The site on GroES, the bacterial co-chaperonin, asks a binder to cover hydrophobic side chains scattered across strands and loops while also satisfying the charges and backbone groups between them. The binder here is a 74-residue minibinder with two helices.

Target sequence: MNFQPLGKRVLVERVEETKTTASGIIIPDNAKEKPLSGEVKAVGPEVEGVKTGDKVVFAKYGGTEINLDDKTYLVLNIDDVLGVIK

Starting binder: SDAGFSPLLRRDLAELKALGAQIAGEFQARVRANPSGEPSPEDNREFSRRLDEADPFLRRFQRRLAEEEARAAQ

The two are predicted to dock like this:
């Protein structure tokens, strides 16, 4: 399925972080507003500064989950993108 | 996801999640109804319109969350 975001929206595949093989890393229960990351799969026509293939960091609760071809994606407004990771 | 949230904020989050699921489900149902199995330009416009309708609720939730976090940090 070829989804094309409109306006200033981007399609992102969320990257799940796994626990490392090093000593356990514990995320405190009070860390409520930590950013998430994912890979940009499509961008809307009004999006600037972000392109397909970029890794982005975005606000938690910033988008709508959608299932496409048995994969889960997130549709974000560009205003919820906090930064691009090189 | 709702660890340490107030009851009001948890309720707002639940309502926002339900709205998002409804919007995504509507889009997927439209796409499944297409012979091609692909979203039409009309389907994409309707999805975008529904996301625009939900956006004020998302922004309100984000604002209230920031307010609660600021109060807790005093």

All structures and binding outcomes here come from computation, not measurement.

At the start, the binder's F5, L13, F61 and L65 gather around target Y61, while its F27 and F47 rest against target F3 and I66. Binder D52 and R59 form salt bridges with target R9 and D80, respectively. Each candidate carries replacements in the binder and is compared with the parent, the best design so far.

## Candidate 1: position 44

N to F at position 44 gives a large increase in predicted affinity. On helix 2, the asparagine lies against target L6 alone, whereas phenylalanine also reaches F3 and Q4. The ring probably buries more nonpolar surface, outweighing the loss of packing between binder Q28 and target I66. This candidate becomes the parent.

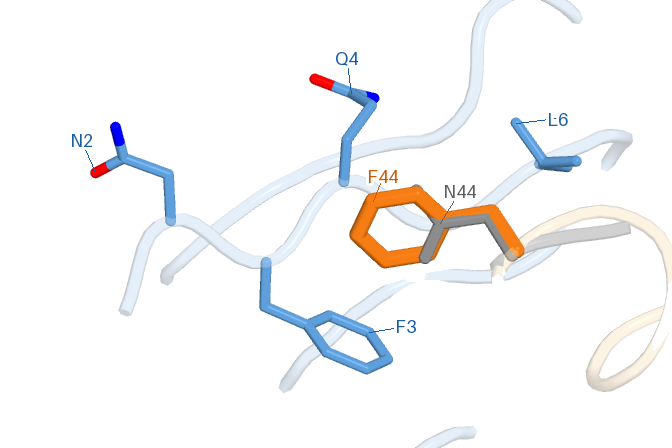
N to F at position 44, with the old side chain gray, the new one orange, and target N2, F3, Q4 and L6 blue. Each close-up shows one of several predicted models, with close polar atoms joined by dashes; the text goes by what most predictions agree on, which may be fewer bonds.

## Candidate 2: position 72

A to R at position 72 is predicted to be neutral. The alanine, near the end of helix 2, has no stable target contact, and arginine only grazes target N30, apparently too little to matter. The parent stays.

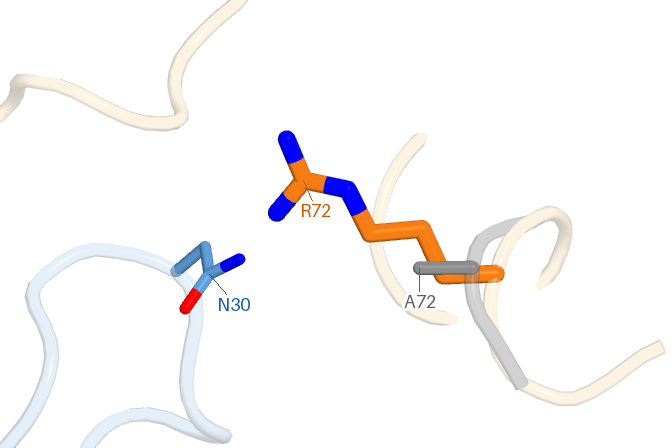
A to R at position 72, with target N30.

## Candidate 3: positions 28, 38 and 47

Together, Q to H at position 28, E to M at position 38 and F to W at position 47 rank far lower and are dropped. In the parent, Q28 on helix 1 hydrogen-bonds to the target's N67 backbone, loop residue E38 brushes target M1 and N2, and F47 on helix 2 meets target F3 and V75. The candidate cannot be placed reliably on the target. Tryptophan may be too bulky here, but no single replacement can be blamed.

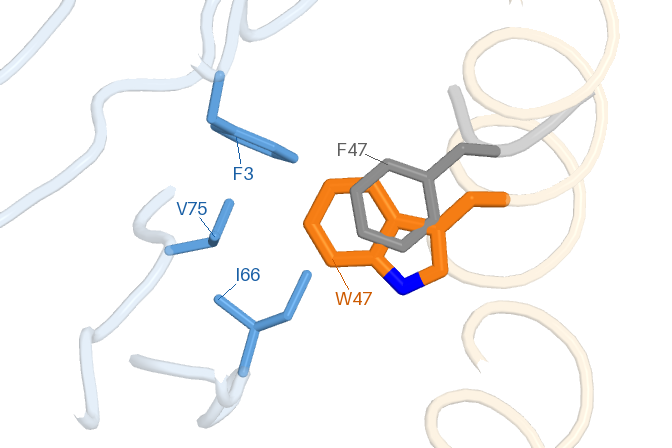
F to W at position 47, with target F3, I66 and V75.

## Candidate 4: positions 20, 58 and 62

G to Q at position 20, L to Y at position 58 and Q to L at position 62 leave predicted affinity about level. On helix 1, Q20 adds contacts with target G63 and T64. On helix 2, Y58 keeps leucine's contact with target G62, adds Y61 and hydrogen-bonds to D80, while binder L62 gives up glutamine's bond to that same aspartate. Gains and losses may cancel, and the parent is retained.

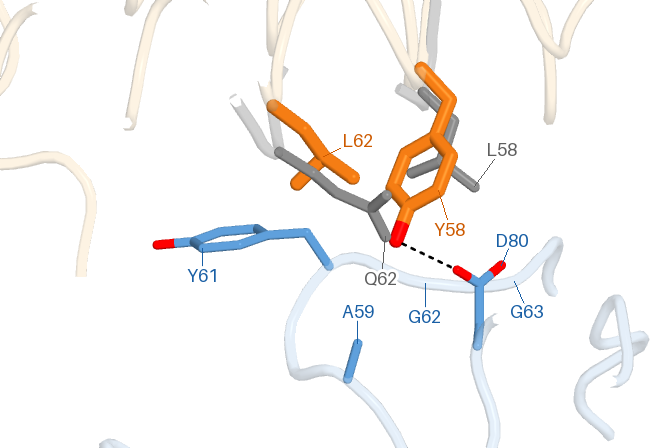
L to Y at position 58 and Q to L at position 62, with target Y61, G62 and D80.

## Candidate 5: position 20

On its own, G to Q at position 20 is predicted to be beneficial. Glycine scarcely reaches target T64, but glutamine lies against it and hydrogen-bonds to the target's G63 backbone. Its length and terminal amide seem suited to spanning this gap, which suggests that the other two replacements in candidate 4 jointly offset the gain. This is the new parent.

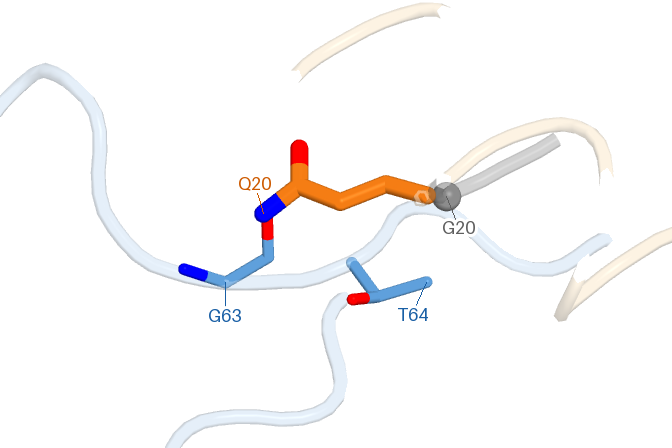
G to Q at position 20, with target G63 and T64.

## Candidate 6: position 3

With A to Y at position 3, the ranking is essentially unchanged. Neither side chain makes a lasting target contact from the binder's N-terminal loop, so the ring presumably has nothing to bury. Alanine stays.

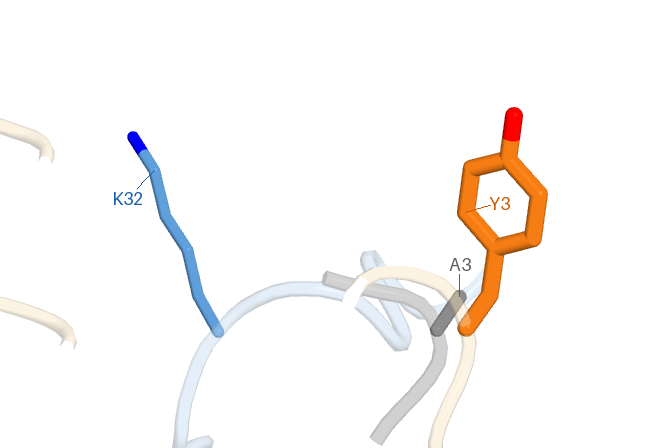
A to Y at position 3, with target K32.

## Candidate 7: position 1

S to Q at position 1 decreases predicted affinity and is not kept. The terminal serine lightly touches target K32, E33, K60 and Y61, and glutamine retains only the touch on K60. A small residue may fit better, though such faint contacts are a weak explanation.

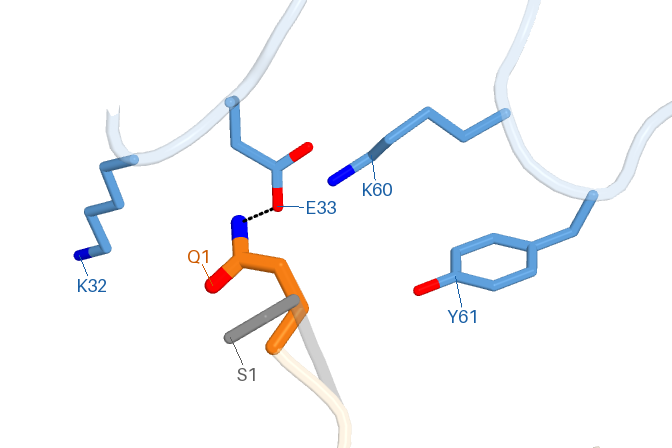
S to Q at position 1, with target K32, E33, K60 and Y61.

## Candidate 8: positions 17, 38 and 48

The combination of K to R at position 17, E to Q at position 38 and S to A at position 48 is predicted to be neutral. Position 17, on helix 1, trades a glancing contact with target G63 for one with Y61. Binder Q38 preserves the hydrogen bond to the target's N2 backbone, and A48 on helix 2 still rests on target L6. Neither interaction seems to need the original charge or hydroxyl. The parent is unchanged.

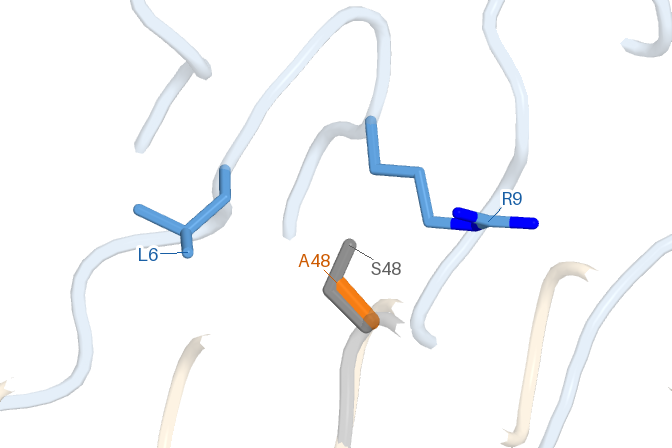
S to A at position 48, with target L6 and R9.

## Candidate 9: positions 24, 44 and 59

A to L at position 24, F to Y at position 44 and R to K at position 59 are predicted to be strongly deleterious as a set, and the parent stands. Locally, little is lost: L24 still meets target I66, K59 keeps the salt bridge to target D80, and Y44 even adds hydrogen bonds to the target backbone at N2 and Q4.

Elsewhere, however, binder F47, D55 and Q62 lose their respective contacts with target V75, R9 and D80. Extra bulk at position 24 or 44 may shift how the helices sit, though the replacements cannot be separated.

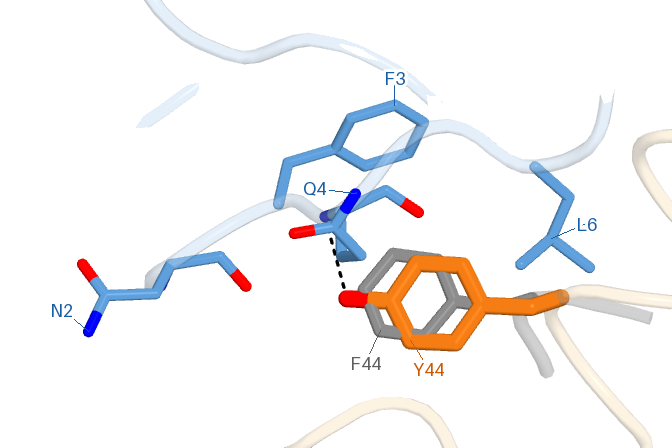
F to Y at position 44, with target N2, F3, Q4 and L6.

## Candidate 10: positions 13, 20 and 24

With L to M at position 13, Q to S at position 20 and A to W at position 24, all on helix 1, predicted affinity falls sharply. M13 still contacts target Y61, but S20 loses the bond to target G63. W24 extends beyond target I66 to N67 and L68, while binder F27 and F47 come off I66 and binder Q28 loses its bond to N67. The large ring plausibly props its neighbours away from the strand. None of the three is kept.

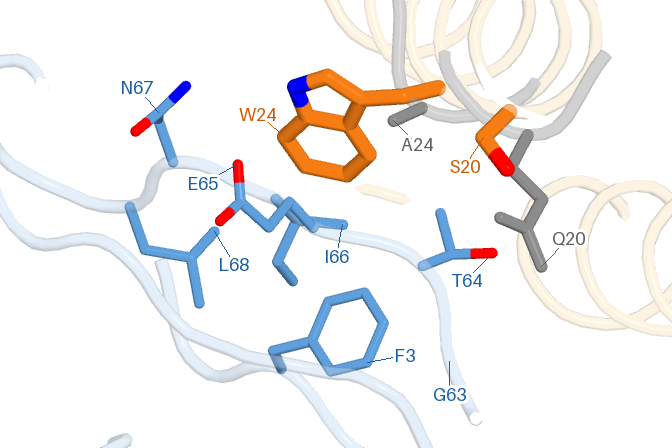
A to W at position 24 and Q to S at position 20, with target F3 and G63 through L68.

## Candidate 11: position 1

S to T at position 1 ranks lower, so serine remains. Threonine keeps faint contacts with target K60 and Y61 but loses those with K32 and E33, and binder E69 now sits near the like-charged target E33. That repulsion may contribute, although the feature shared with glutamine is a larger residue making fewer light contacts.

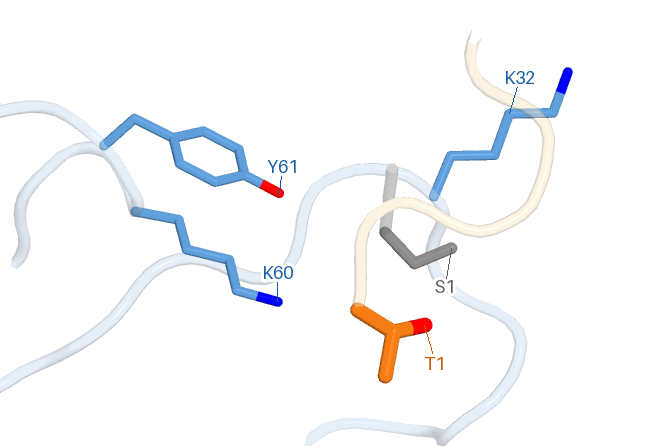
S to T at position 1, with target K32, K60 and Y61.

## Candidate 12: positions 44, 51 and 61

F to N at position 44, L to I at position 51 and F to V at position 61 together decrease predicted affinity and are discarded. Each thins the contacts of helix 2. N44 holds only target L6, I51 loses target T64 and a backbone hydrogen bond to target R9, and V61 no longer reaches target Y61. Binder L16 and K17 move onto that tyrosine, apparently without compensating. Candidate 1 suggests that removing F44 explains at least part of the loss.

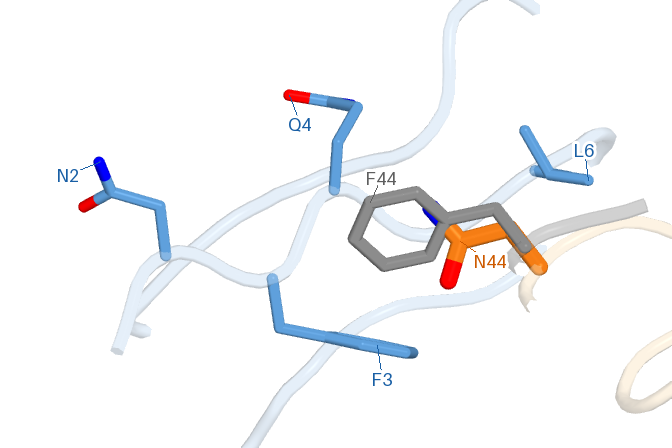
F to N at position 44, with target N2, F3, Q4 and L6.

## Candidate 13: position 3

A to D at position 3 makes no appreciable difference to predicted affinity. Unlike alanine, aspartate brushes target K32, but it forms no salt bridge. As with tyrosine, this loop position appears tolerant, and the parent stays.

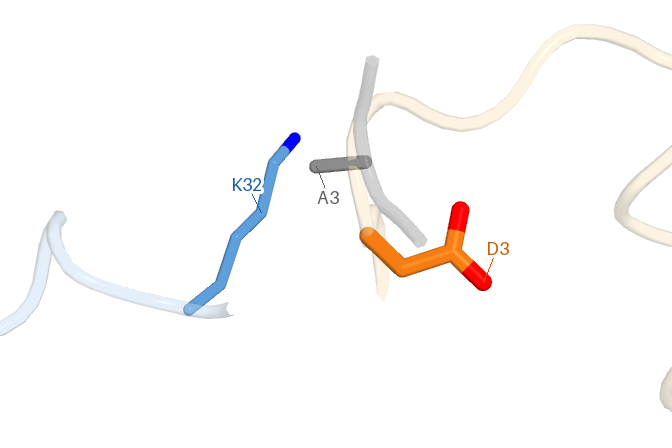
A to D at position 3, with target K32.

## Candidate 14: positions 13, 20 and 59

The candidate carrying L to W at position 13, Q to S at position 20 and R to H at position 59 ranks far lower and is set aside. W13 stays against target Y61, but S20 loses the bond to the target's G63 backbone. At target D80, H59 offers a hydrogen bond in place of a salt bridge, and binder Q62 lets go. Weakening both polar anchors could explain the drop, though tryptophan's bulk may also matter.

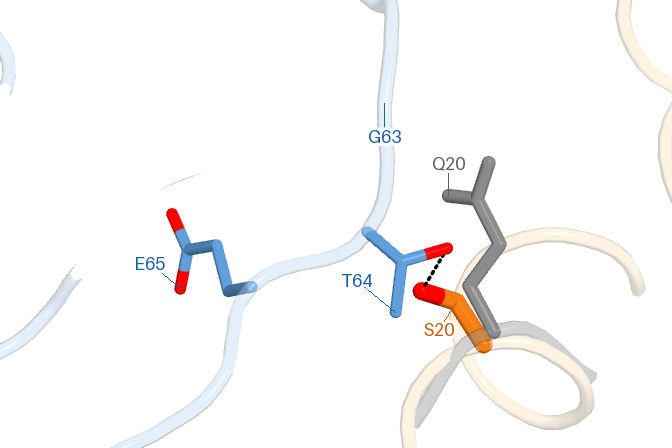
Q to S at position 20, with target G63, T64 and E65.

## Candidate 15: positions 2, 4 and 17

D to I at position 2, G to L at position 4 and K to R at position 17 jointly increase predicted affinity, and all pass into the new parent. In the binder's N-terminal loop, position 2 only skims target Y61 before and after, and position 4 has no stable contact either way. R17 shifts a light touch from target G63 to Y61, as in the neutral candidate 8. The contacts do not explain this gain.

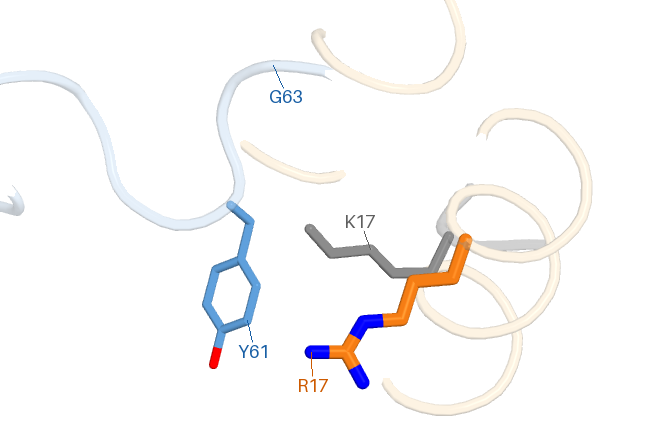
K to R at position 17, with target Y61 and G63.

## Candidate 16: positions 5, 20 and 44

Combining F to L at position 5, Q to S at position 20 and F to N at position 44 is predicted to be deleterious, so the parent is kept. Loop residue L5 hardly reaches target Y61, S20 loses its hold on target G63 and T64, and N44 gives up target F3 and Q4. All three side chains are smaller, and the lost coverage probably accounts for the result.

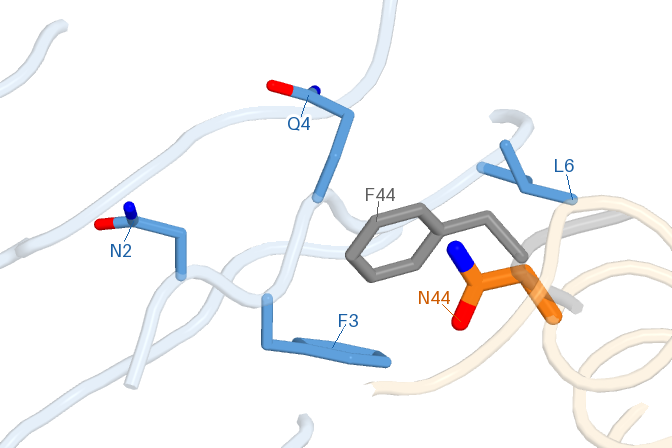
F to N at position 44, with target N2, F3, Q4 and L6.

## Candidate 17: positions 51, 61 and 65

L to E at position 51, F to P at position 61 and L to V at position 65 cause a large decrease in predicted affinity and are rejected. The parent's L51 lies against target R9 and T64, and its F61 and L65 against target Y61. No dependable bound arrangement emerges for the candidate. Proline may disrupt helix 2, glutamate may be costly to bury, and valine has less reach than leucine, but their shares are unknown.

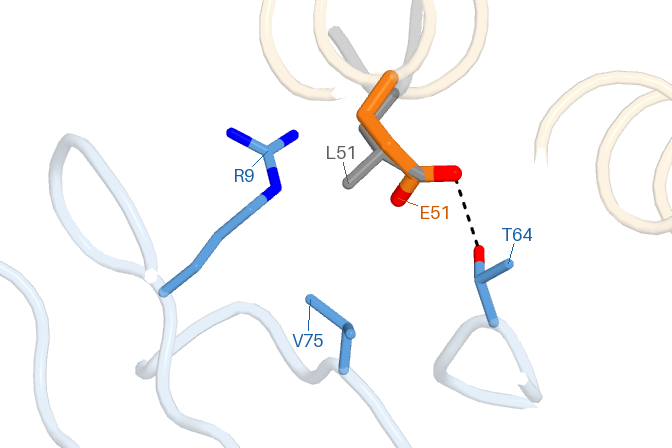
L to E at position 51, with target R9, T64 and V75.

## Candidate 18: position 72

A to R at position 72, now made in the current parent, is again predicted to be neutral and is not adopted. Neither residue holds a target contact, consistent with this end of helix 2 lying outside the interface.

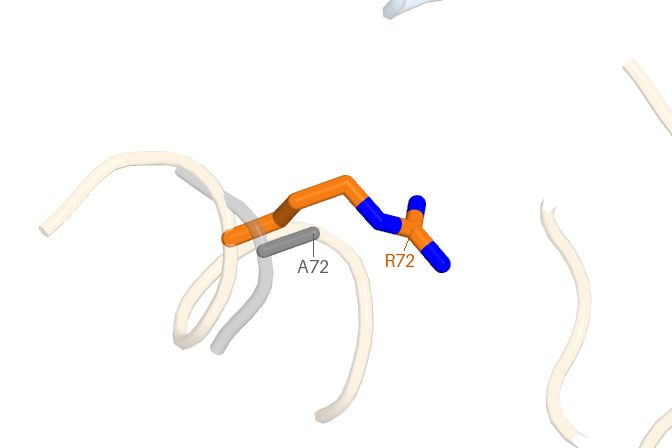
A to R at position 72, with no target residue near enough to draw.

## What the target favors

The best design overall is candidate 15, which ranks far above the start and has a confidently predicted interface. It carries D to I at position 2, G to L at position 4, K to R at position 17, G to Q at position 20 and N to F at position 44.

Final binder: SIALFSPLLRRDLAELRALQAQIAGEFQARVRANPSGEPSPEDFREFSRRLDEADPFLRRFQRRLAEEEARAAQ

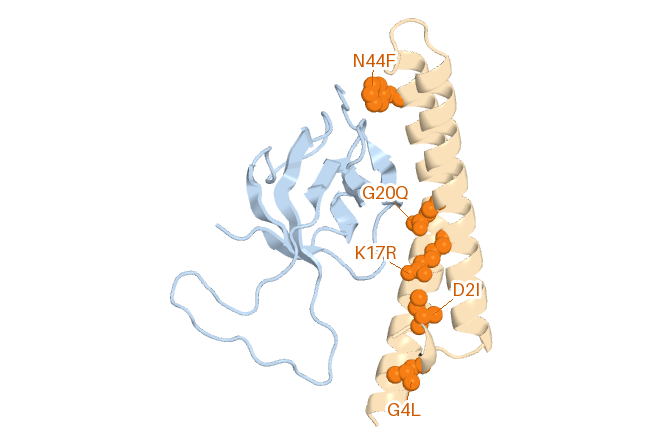
The final complex, with the target pale blue, the binder pale orange and the side chains that differ from the start as orange spheres.

The predictions most clearly favor phenylalanine at binder position 44, covering target F3, Q4 and L6, and glutamine at position 20, reaching target G63 and T64. Single replacements also favor serine over glutamine or threonine at position 1.

The other preferences rest on modelled contacts and combined replacements. The favored binder surrounds target Y61 with hydrophobic F5, L13, F61 and L65, covers target F3, I66 and V75 with aromatic F27 and F47 beside a small A24, and sets L51 against target R9 and T64. Its acidic D52 and D55 pair with target R9, its R59 and Q62 hold target D80, and its Q28 and E38 bond to the target backbone.

The predictions disfavor combinations that enlarge position 24, shorten positions 20 or 44, or put proline and charge into the hydrophobic face of helix 2, and they are indifferent to the replacements tried at positions 3 and 72. A new contact is expected to help most when the surrounding interface stays in place.